Designing a nanobody against a FAS1 domain-containing protein

The target is a FAS1 domain-containing protein, possibly just one domain of it: MPGIRTAKFAALLAGGVLALTLGACGDTVSSGRTGSPSTAEPTVPTAASAPEQPFGPACPAEAGRGGAGSDPVVTAASHIPQLSILVAAIGTAGLANTLDSAQAVTLFAPTDDAFAKLSEPELAALLADRDELARVVAYHVVPRRVAPTALAGAHPTLQGGDLVVTGAVDDFTVNGGAQVVCGDIGTANATVYLVDTLLVPPAR

The starting nanobody, numbered sequentially like the target rather than by an antibody scheme: QVQLQESGGGLVQPGGSLRLSCAASGDISGIILMGWYRQSPGKQRELVATITSSGFTHHVYSVKGRFTISRENAKNAWYLQMNSLKPEDTGVYYCHANRLRRPLSWGQGTQVTVSS

This is the structural model for those sequences.
């Protein structure tokens, strides 16, 4: 039972309703009954609970299409060519089924450009070390859905360390250095935020 | 620039096999990831399989156990062996190459049609 009734209407300007203009004396009787259960809601839209559109300066066209609500997170990521290294990394780490089967996760997804900030030998070494790759991938996963309105703050990851997100609205930075370049991509079991920098777990 | 050319597509009955080939030429230095995407009618292009420069492979769940990616470094080529084909595998298959700090490189596509 959602307690959503309060959100409904502070912002509504005048669905033709309480706007009293001066000069017209039409004072009215407020018939103090709550007679109408269906207070006519205007047309307008805005159930903010579902991700309507991703936000950010670099959202791929694929992020807004393709059954995002019907595909689990790794399967959905496989439709985004800018995530090709991440999908390969998740598969090599052996985590694809785990993430696609999870009830709810948030994925901070480094783009191929984020991986490009590593040198070629560094990236090759990471992709060759399955155990370290699994640790790094797990650090990009928060084991619950986190909406943009709750994104700022500290979030424990599947790896165990925290991610610290600063910012608000549509401008977020992770760990002080990774920019969210496209956020709130919805999948069947996940919310995805694309980041421009690989997130490095704390040293062991 | 790198140029990619696919071959090996065709029409096949369910249960059949095809082998796709991708030949790379041009500036092939720095390729760190090679792979195959496909685009089925009415759907987005999706990843099918990848192989890293270190030789690690990944196959998406829908093709795991049926498709095998491999590469042949001496020919600058990689391959997708597709067995036990199903109608849902129908689509245009694109090879791709990822070089760091460069746009993704794509081939022109080869049609695979699986129909009874």
């Amino acid at each position: 039972m959602p307690g959503i009734r309060t959100a409904k209407f502070a912002a509504l300007l005048a669905g033709g309703v309480l706007a009293l203009t001066l000069g017209a004396c039409g004072d009215t009787v407020s018939s103090g009954r709550t007679g109408s259960p269906s207070t006519a809601e205007p047309t307008v839209p805005t159930a903010a609970s579902a991700p309507e559109q991703p936000f950010g300066p670099a959202c791929p066209a694929e992020a807004g299409r393709g059954g995002a609500g019907s595909d689990p997170v790794v399967t959905a990521a496989s439709h985004i060519p800018q995530l090709s290294i991440l999908v390969a990394a998740i598969g090599t780490a052996g985590l694809a089924n785990t993430l696609d089967s999870a009830q709810a996760v948030t994925l901070f997804a480094p783009t191929d450009d984020a991986f490009a900030k590593l040198s070629e030998p560094e990236l090759a070494a990471l992709l060759a070390d399955r155990d370290e790759l699994a640790r790094v991938v797990a650090y990009h996963v928060v084991p619950r859905r986190v909406a943009p309105t709750a994104l700022a703050g500290a979030h424990p990851t599947l790896q165990g360390g925290d991610l610290v997100v600063t910012g608000a609205v549509d401008d977020f930075t992770v760990n002080g250095g990774a920019q969210v370049v496209c956020g709130d991509i919805g999948t069947a079991n996940a919310t995805v935020y694309l980041v421009d920098t690989l997130l490095v777990p704390p040293a062991r | 620039q790198v140029q990619l050319q696919e071959s090996g597509g065709g029409l096949v009955q369910p249960g059949g096999s095809l082998r796709l080939s991708c030949a790379a030429s041009g500036d092939i230095s720095g390729i760190i990831l090679m792979g195959w995407y496909r685009q089925s009618p009415g759907k987005q292009r999706e990843l099918v399989a990848t192989i890293t420069s270190s030789g690690f492979t990944h196959h998406v769940y829908s093709v795991k156990g049926r498709f095998t990616i491999s590469r042949e470094n001496a020919k600058n080529a990689w391959y997708l062996q597709m067995n036990s084909l199903k109608p849902e595998d129908t689509g245009v298959y694109y090879c791709h190459a990822n070089r760091l700090r460069r746009p993704l490189s794509w081939g022109q596509g080869t049609q695979v049609t699986v129909s009874s």

Every structure and binding outcome here is computed, not measured.

Q: Does Arg101Leu reduce the binder's predicted affinity?

A: Yes, sharply. In CDR3, Arg101 lies against target Ala116 and hydrogen-bonds to the backbone of Ala116 and Leu118. Leucine's side chain cannot make such bonds, which may be why no reliable complex emerges. The starting design remains the baseline.

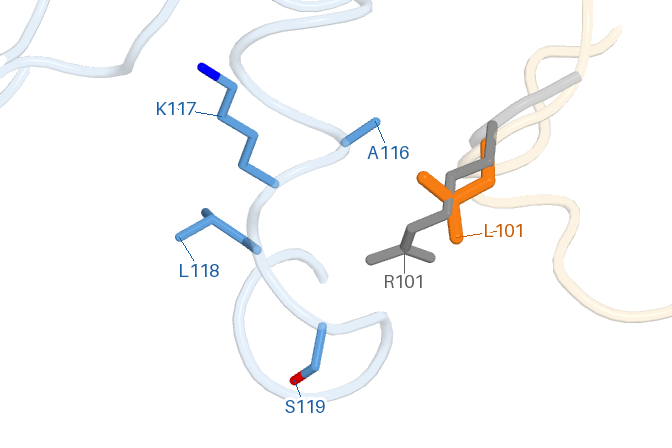
Arg101Leu near target Ala116 and Leu118, with the old side chain gray, the new one orange and target residues blue. Dashes in these pictures mark polar contacts in a single prediction; the discussion ignores those that don't recur across predictions.

Q: Would ordering Leu33Met + Phe56Leu give us a better binder?

A: No, a worse one is predicted. Leu33 in CDR1 covers target Ser84, Ile85 and Ala88, while Phe56 in CDR2 covers target Thr92, Leu127 and Ala128. Both replacements are hydrophobic, so shape may matter, but the placement is uncertain and neither can be blamed alone.

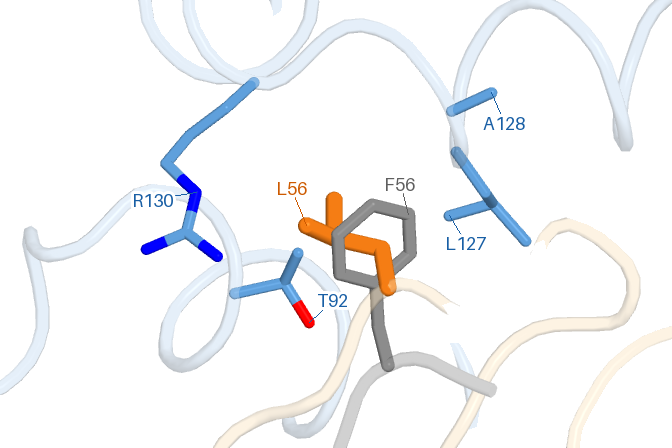
Phe56Leu near target Thr92, Leu127 and Ala128.

Q: Does predicted binding rise after Phe56Leu + His58Ile?

A: No, it falls. Leu56 keeps target Thr92 and Leu127 but misses Ala128. Also in CDR2, Ile58 retains target Gly91 and trades Val87 for Ala88. Binder Ile32, Glu46 and Leu100 each lose a contact too, suggesting a looser fit overall.

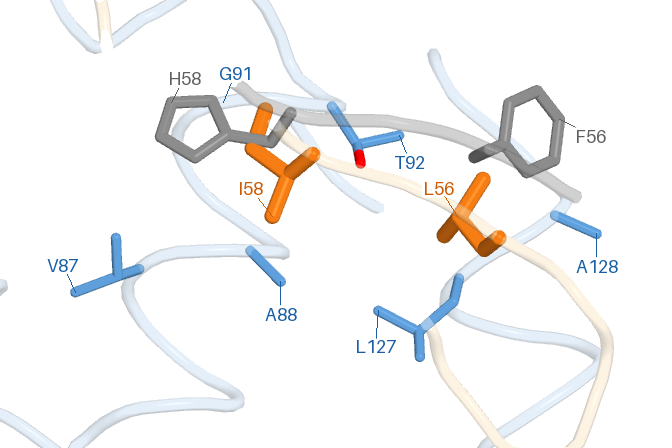
Phe56Leu + His58Ile near target Val87, Gly91, Thr92 and Leu127.

Q: A quick check on Leu100Tyr + Leu104Glu: gain, loss or wash?

A: A predicted gain, and the new baseline. Leu100 in CDR3 only rested against target Ala116, Glu120 and Leu123. Tyrosine contacts target Ser119, Glu120 and Leu123 and adds hydrogen bonds to the Leu118 and Glu120 backbone. Glu104 gives up leucine's contact with target Pro81 and approaches the like-charged Asp112. Tyrosine looks the likelier contributor, though this pair cannot establish that.

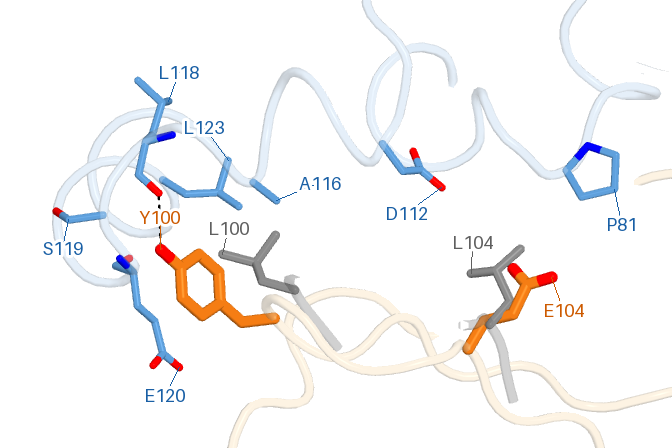
Leu100Tyr + Leu104Glu near target Pro81, Asp112, Leu118 and Glu120.

Q: Is the Arg101Glu variant predicted to bind more strongly?

A: No, far more weakly, with no dependable placement. Arg101 hydrogen-bonds to the backbone of target Ala116 in this baseline. Glutamate is shorter and cannot donate to a backbone carbonyl, a plausible reason for the loss.

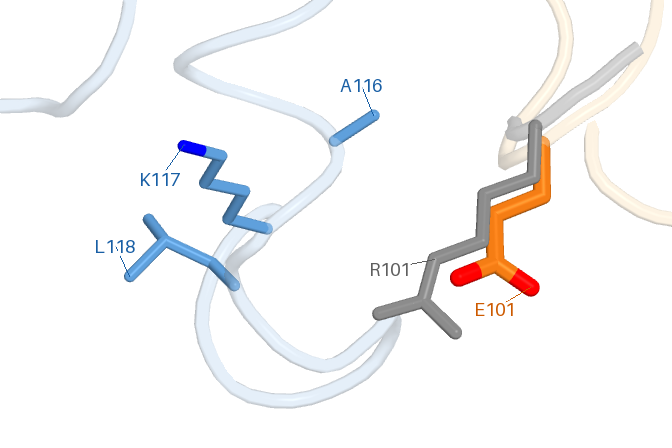
Arg101Glu near target Ala116, Lys117 and Leu118.

Q: In deciding what to keep, should we expect His58Asn to bind worse than the baseline?

A: No, it is predicted to bind better and becomes the baseline. Both side chains touch target Gly91, and binder Phe56 now gains contact with target Leu127. The smaller asparagine may let CDR2 settle more closely against the target.

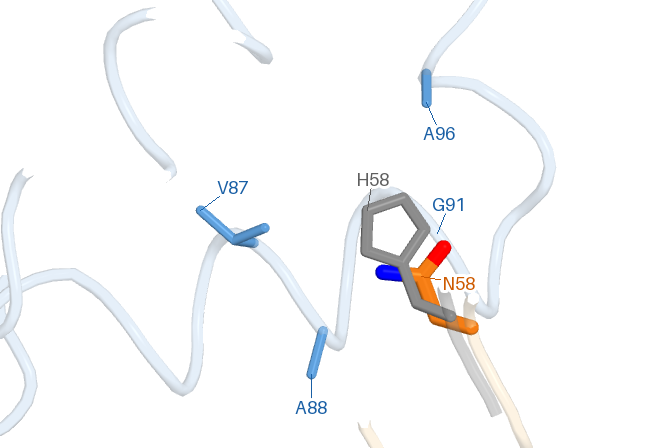
His58Asn near target Val87, Ala88 and Gly91.

Q: With Asn58 in place, does Arg101Glu reduce predicted affinity?

A: Yes, greatly, and again the complex is unresolved. The improvement in CDR2 apparently cannot make up for losing arginine and its bond to the target Ala116 backbone.

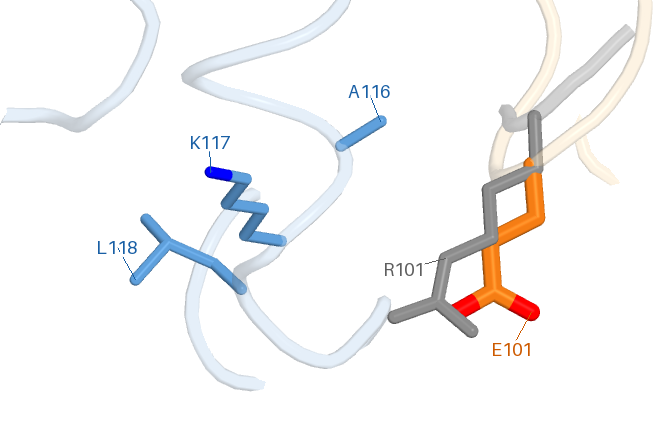
Arg101Glu beside target Ala116, Lys117 and Leu118.

Q: Would Leu33Asn + Phe56His be a better binder to order?

A: No, it is predicted to be much worse. Asn33 leaves target Ser84 and Ile85 and only grazes Ala88 and Leu127. His56 hydrogen-bonds to the target Ala128 backbone but abandons Thr92, Leu127 and Arg130. The binder shifts, gaining some contacts while its Leu47 loses target Ser78 and Val87 and its Asn98 loses a bond to target Asp112. Polar groups seem poor replacements for this hydrophobic pair.

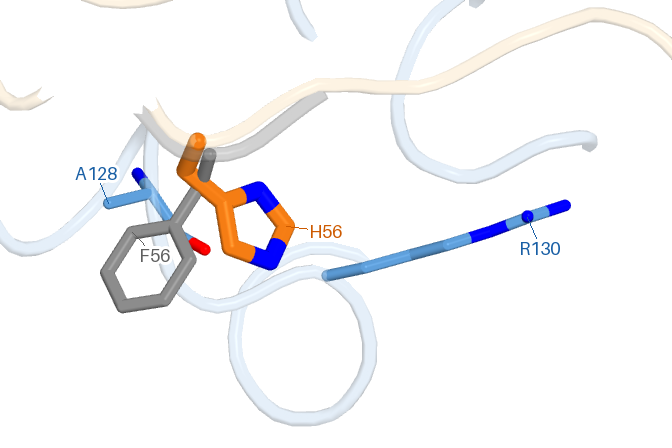
Phe56His near target Ala128 and Arg130, with the old binder laid onto the new pose.

Q: Does modelled binding rise after Tyr100Arg?

A: No, it falls steeply. Tyr100 bonds to the backbone of target Ala116, Leu118 and Glu120 while lying against Ser119, Glu120 and Leu123. Arginine can donate hydrogen bonds too, yet yields no credible complex, so the rigid ring probably matters.

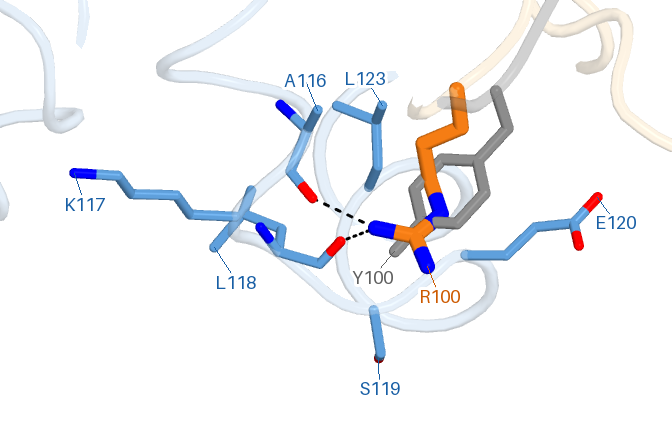
Tyr100Arg near target Ala116, Leu118, Glu120 and Leu123.

Q: Is Thr50Tyr + Asn98Glu a gain, a loss or a wash?

A: A large predicted loss, with the placement in doubt. Thr50 in CDR2 just brushes target Ala88, whereas Asn98 in CDR3 touches target Ile85 and hydrogen-bonds to Ser84 and Asp112. Glutamate could repel that aspartate and tyrosine adds bulk, but their effects are not separated here.

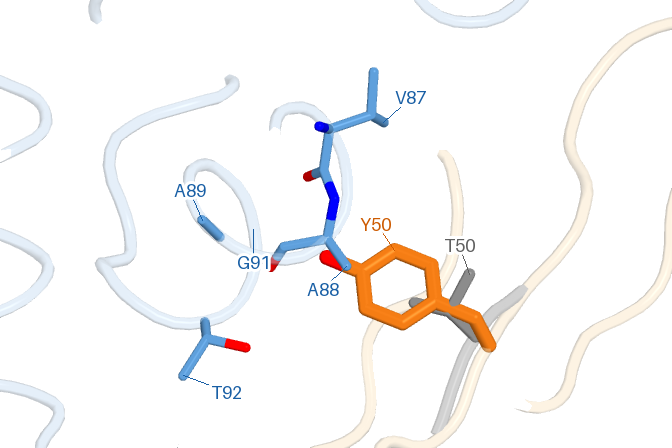
Thr50Tyr near target Ala88 and Thr92, with the variant laid onto the earlier design's pose.

Q: Is the Asn58Ile variant predicted to bind more strongly?

A: No, much more weakly, and it cannot be placed reliably. Asn58 sits against target Gly91, where the missing side chain exposes the helix backbone. A branched, nonpolar residue may suit that spot less well than asparagine or histidine.

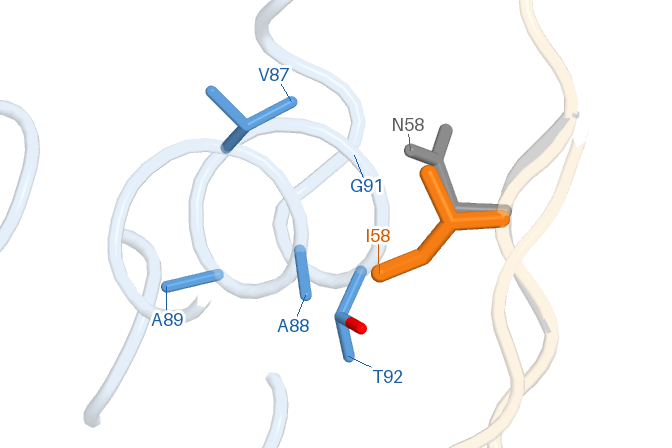
Asn58Ile near target Gly91, with the variant laid onto the earlier design's pose.

Q: Should we expect Tyr100Leu to bind worse than the baseline?

A: Yes, far worse in the prediction. The original leucine touches target Ala116 and Glu120 but loses Ser119, Leu123 and all of tyrosine's backbone bonds. This reversal isolates position 100 and supports tyrosine's part in the earlier paired gain.

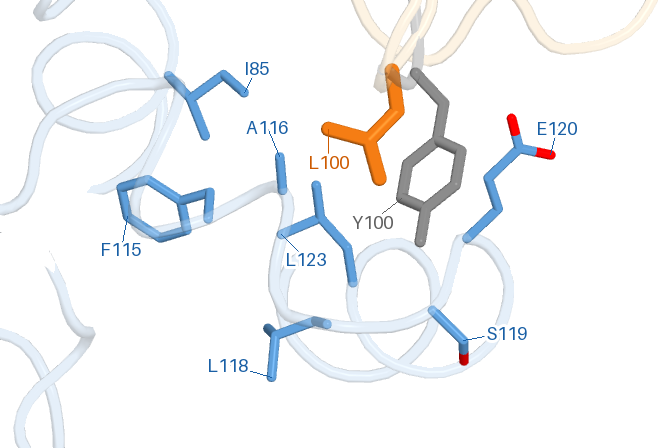
Tyr100Leu near target Ala116, Glu120 and Leu123.

Q: Does Asn58Thr + Arg101Gln reduce predicted affinity?

A: Yes, severely, leaving no trustworthy structure. The residues touching target Gly91 and bonding to the Ala116 backbone change together. Losing arginine could suffice, given its other replacements, so we learn little about threonine.

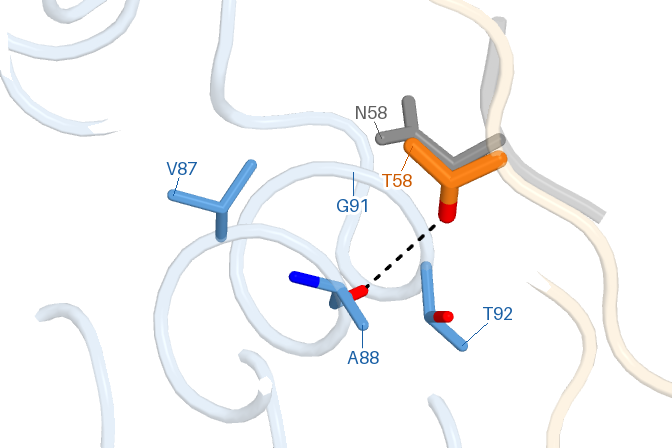
Asn58Thr near target Val87, Gly91 and Thr92.

Q: Would ordering Ile32Thr give us a better binder?

A: No, a far worse one is expected. Ile32 in CDR1 nestles against target Ile85 and Leu123, while threonine merely skims Leu127. Though similarly branched, it is probably too small and polar for that hydrophobic patch.

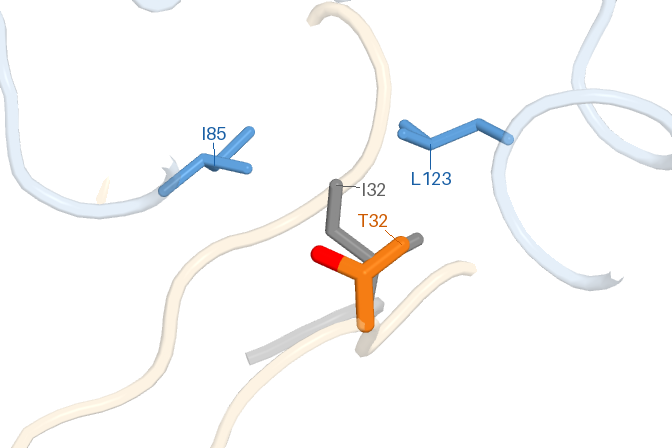
Ile32Thr near target Ile85 and Leu123.

Q: Does predicted binding rise after Tyr100Trp?

A: No, it falls, though less than with leucine or arginine. Tryptophan keeps the target Leu118 backbone bond and contact with Ser119 and Glu120. It loses the Ala116 and Glu120 bonds and the Leu123 contact, and binder Phe56 leaves target Leu127. An aromatic ring seems to supply only part of what tyrosine offers.

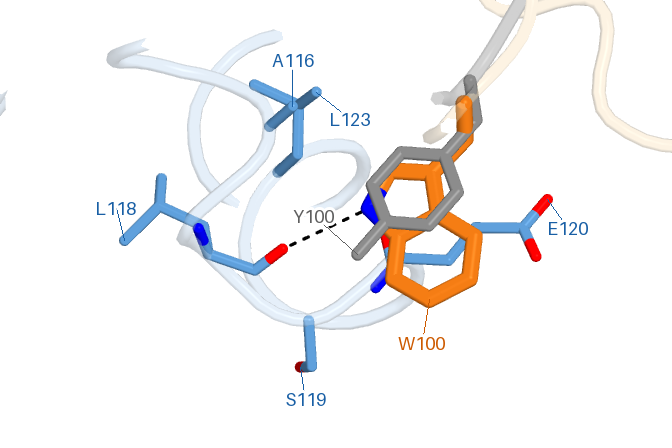
Tyr100Trp near target Leu118, Ser119, Glu120 and Leu123.

Q: And Leu33His: gain, loss or wash?

A: A large predicted loss. Histidine keeps target Ala88 and hydrogen-bonds to Thr92, but releases Ser84 and Ile85. Binder Ile32, Phe56 and Asn98 also lose their links to target Ile85, Leu127 and Asp112, respectively. The new bond apparently cannot repay the disturbed packing.

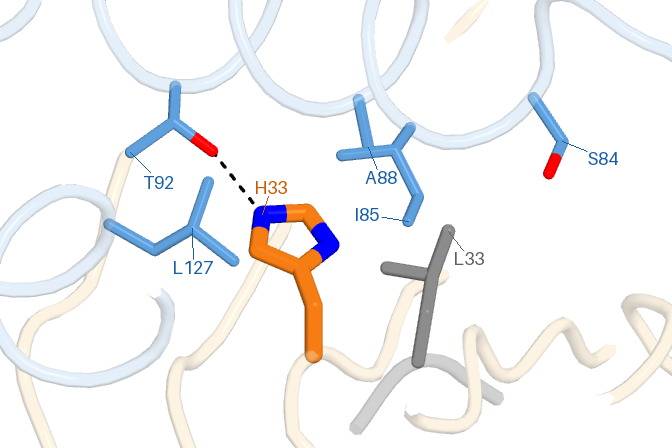
Leu33His near target Ser84, Ile85, Ala88 and Thr92.

Q: Is the Glu104Lys variant predicted to bind more strongly?

A: Yes, and it becomes the baseline. Glutamate put a negative charge beside target Asp112. Lysine forms a salt bridge with that aspartate and hydrogen-bonds to the target Pro81 backbone, probably turning repulsion into attraction. A substitution carried along in a successful pair can still leave room to improve.

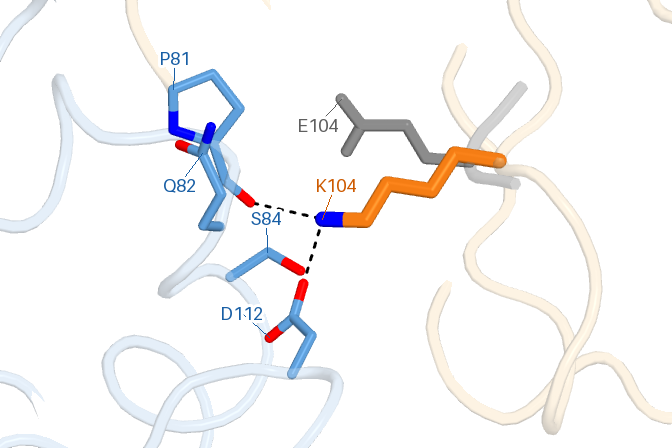
Glu104Lys near target Pro81 and Asp112.

Q: Should we expect Thr50Tyr to bind worse than the baseline?

A: Yes, it is predicted to be worse. Tyrosine keeps threonine's contact with target Ala88 and adds hydrogen bonds to Thr92 and the backbone of both residues. Binder Asn58 gains a bond to the target Gly91 backbone and binder Trp106 reaches target Pro81, while binder Phe56 loses target Leu127. These contacts do not readily explain the decline.

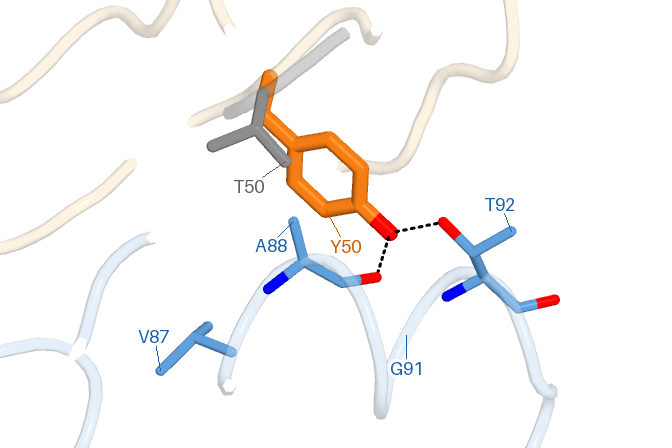
Thr50Tyr near target Ala88, Gly91 and Thr92.

The best design carries His58Asn + Leu100Tyr + Leu104Lys and is predicted to bind far better than the start, with a confidently modelled interface: QVQLQESGGGLVQPGGSLRLSCAASGDISGIILMGWYRQSPGKQRELVATITSSGFTNHVYSVKGRFTISRENAKNAWYLQMNSLKPEDTGVYYCHANRYRRPKSWGQGTQVTVSS

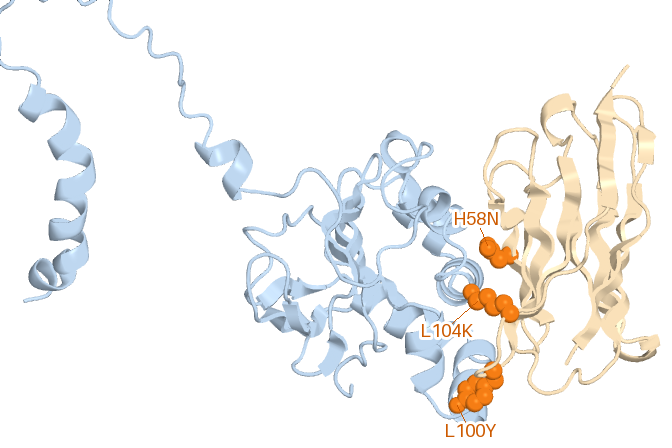
The final complex, with the target pale blue, the binder pale orange and side chains that differ from the start as orange spheres.

What does this target want? The predictions favor hydrophobic side chains against its helices: binder Ile32 and Leu33 around target Ile85 and Ala88, and Phe56 across target Thr92, Leu127 and Ala128, although Phe56 was only ever changed in pairs. Nearby, they favor compact residues, with polar Asn58 at target Gly91 and Thr50 at Ala88. Framework Glu46 and Leu47, never varied, contact target His79 and Ser78, with Leu47 pairing backbone to backbone.

In CDR3, they favor side chains that donate hydrogen bonds. Tyr100 and Arg101 engage the target backbone from Ala116 to Glu120, while Asn98 and positively charged Lys104 meet target Asp112. They disfavor polar replacements at binder positions 32 and 33, tyrosine at 50, isoleucine at 58, negative charge near target Asp112, and every tested replacement of Tyr100 or Arg101. Added hydrogen bonds did not pay off in the designs that also lost hydrophobic contact with target Ile85 or Leu127.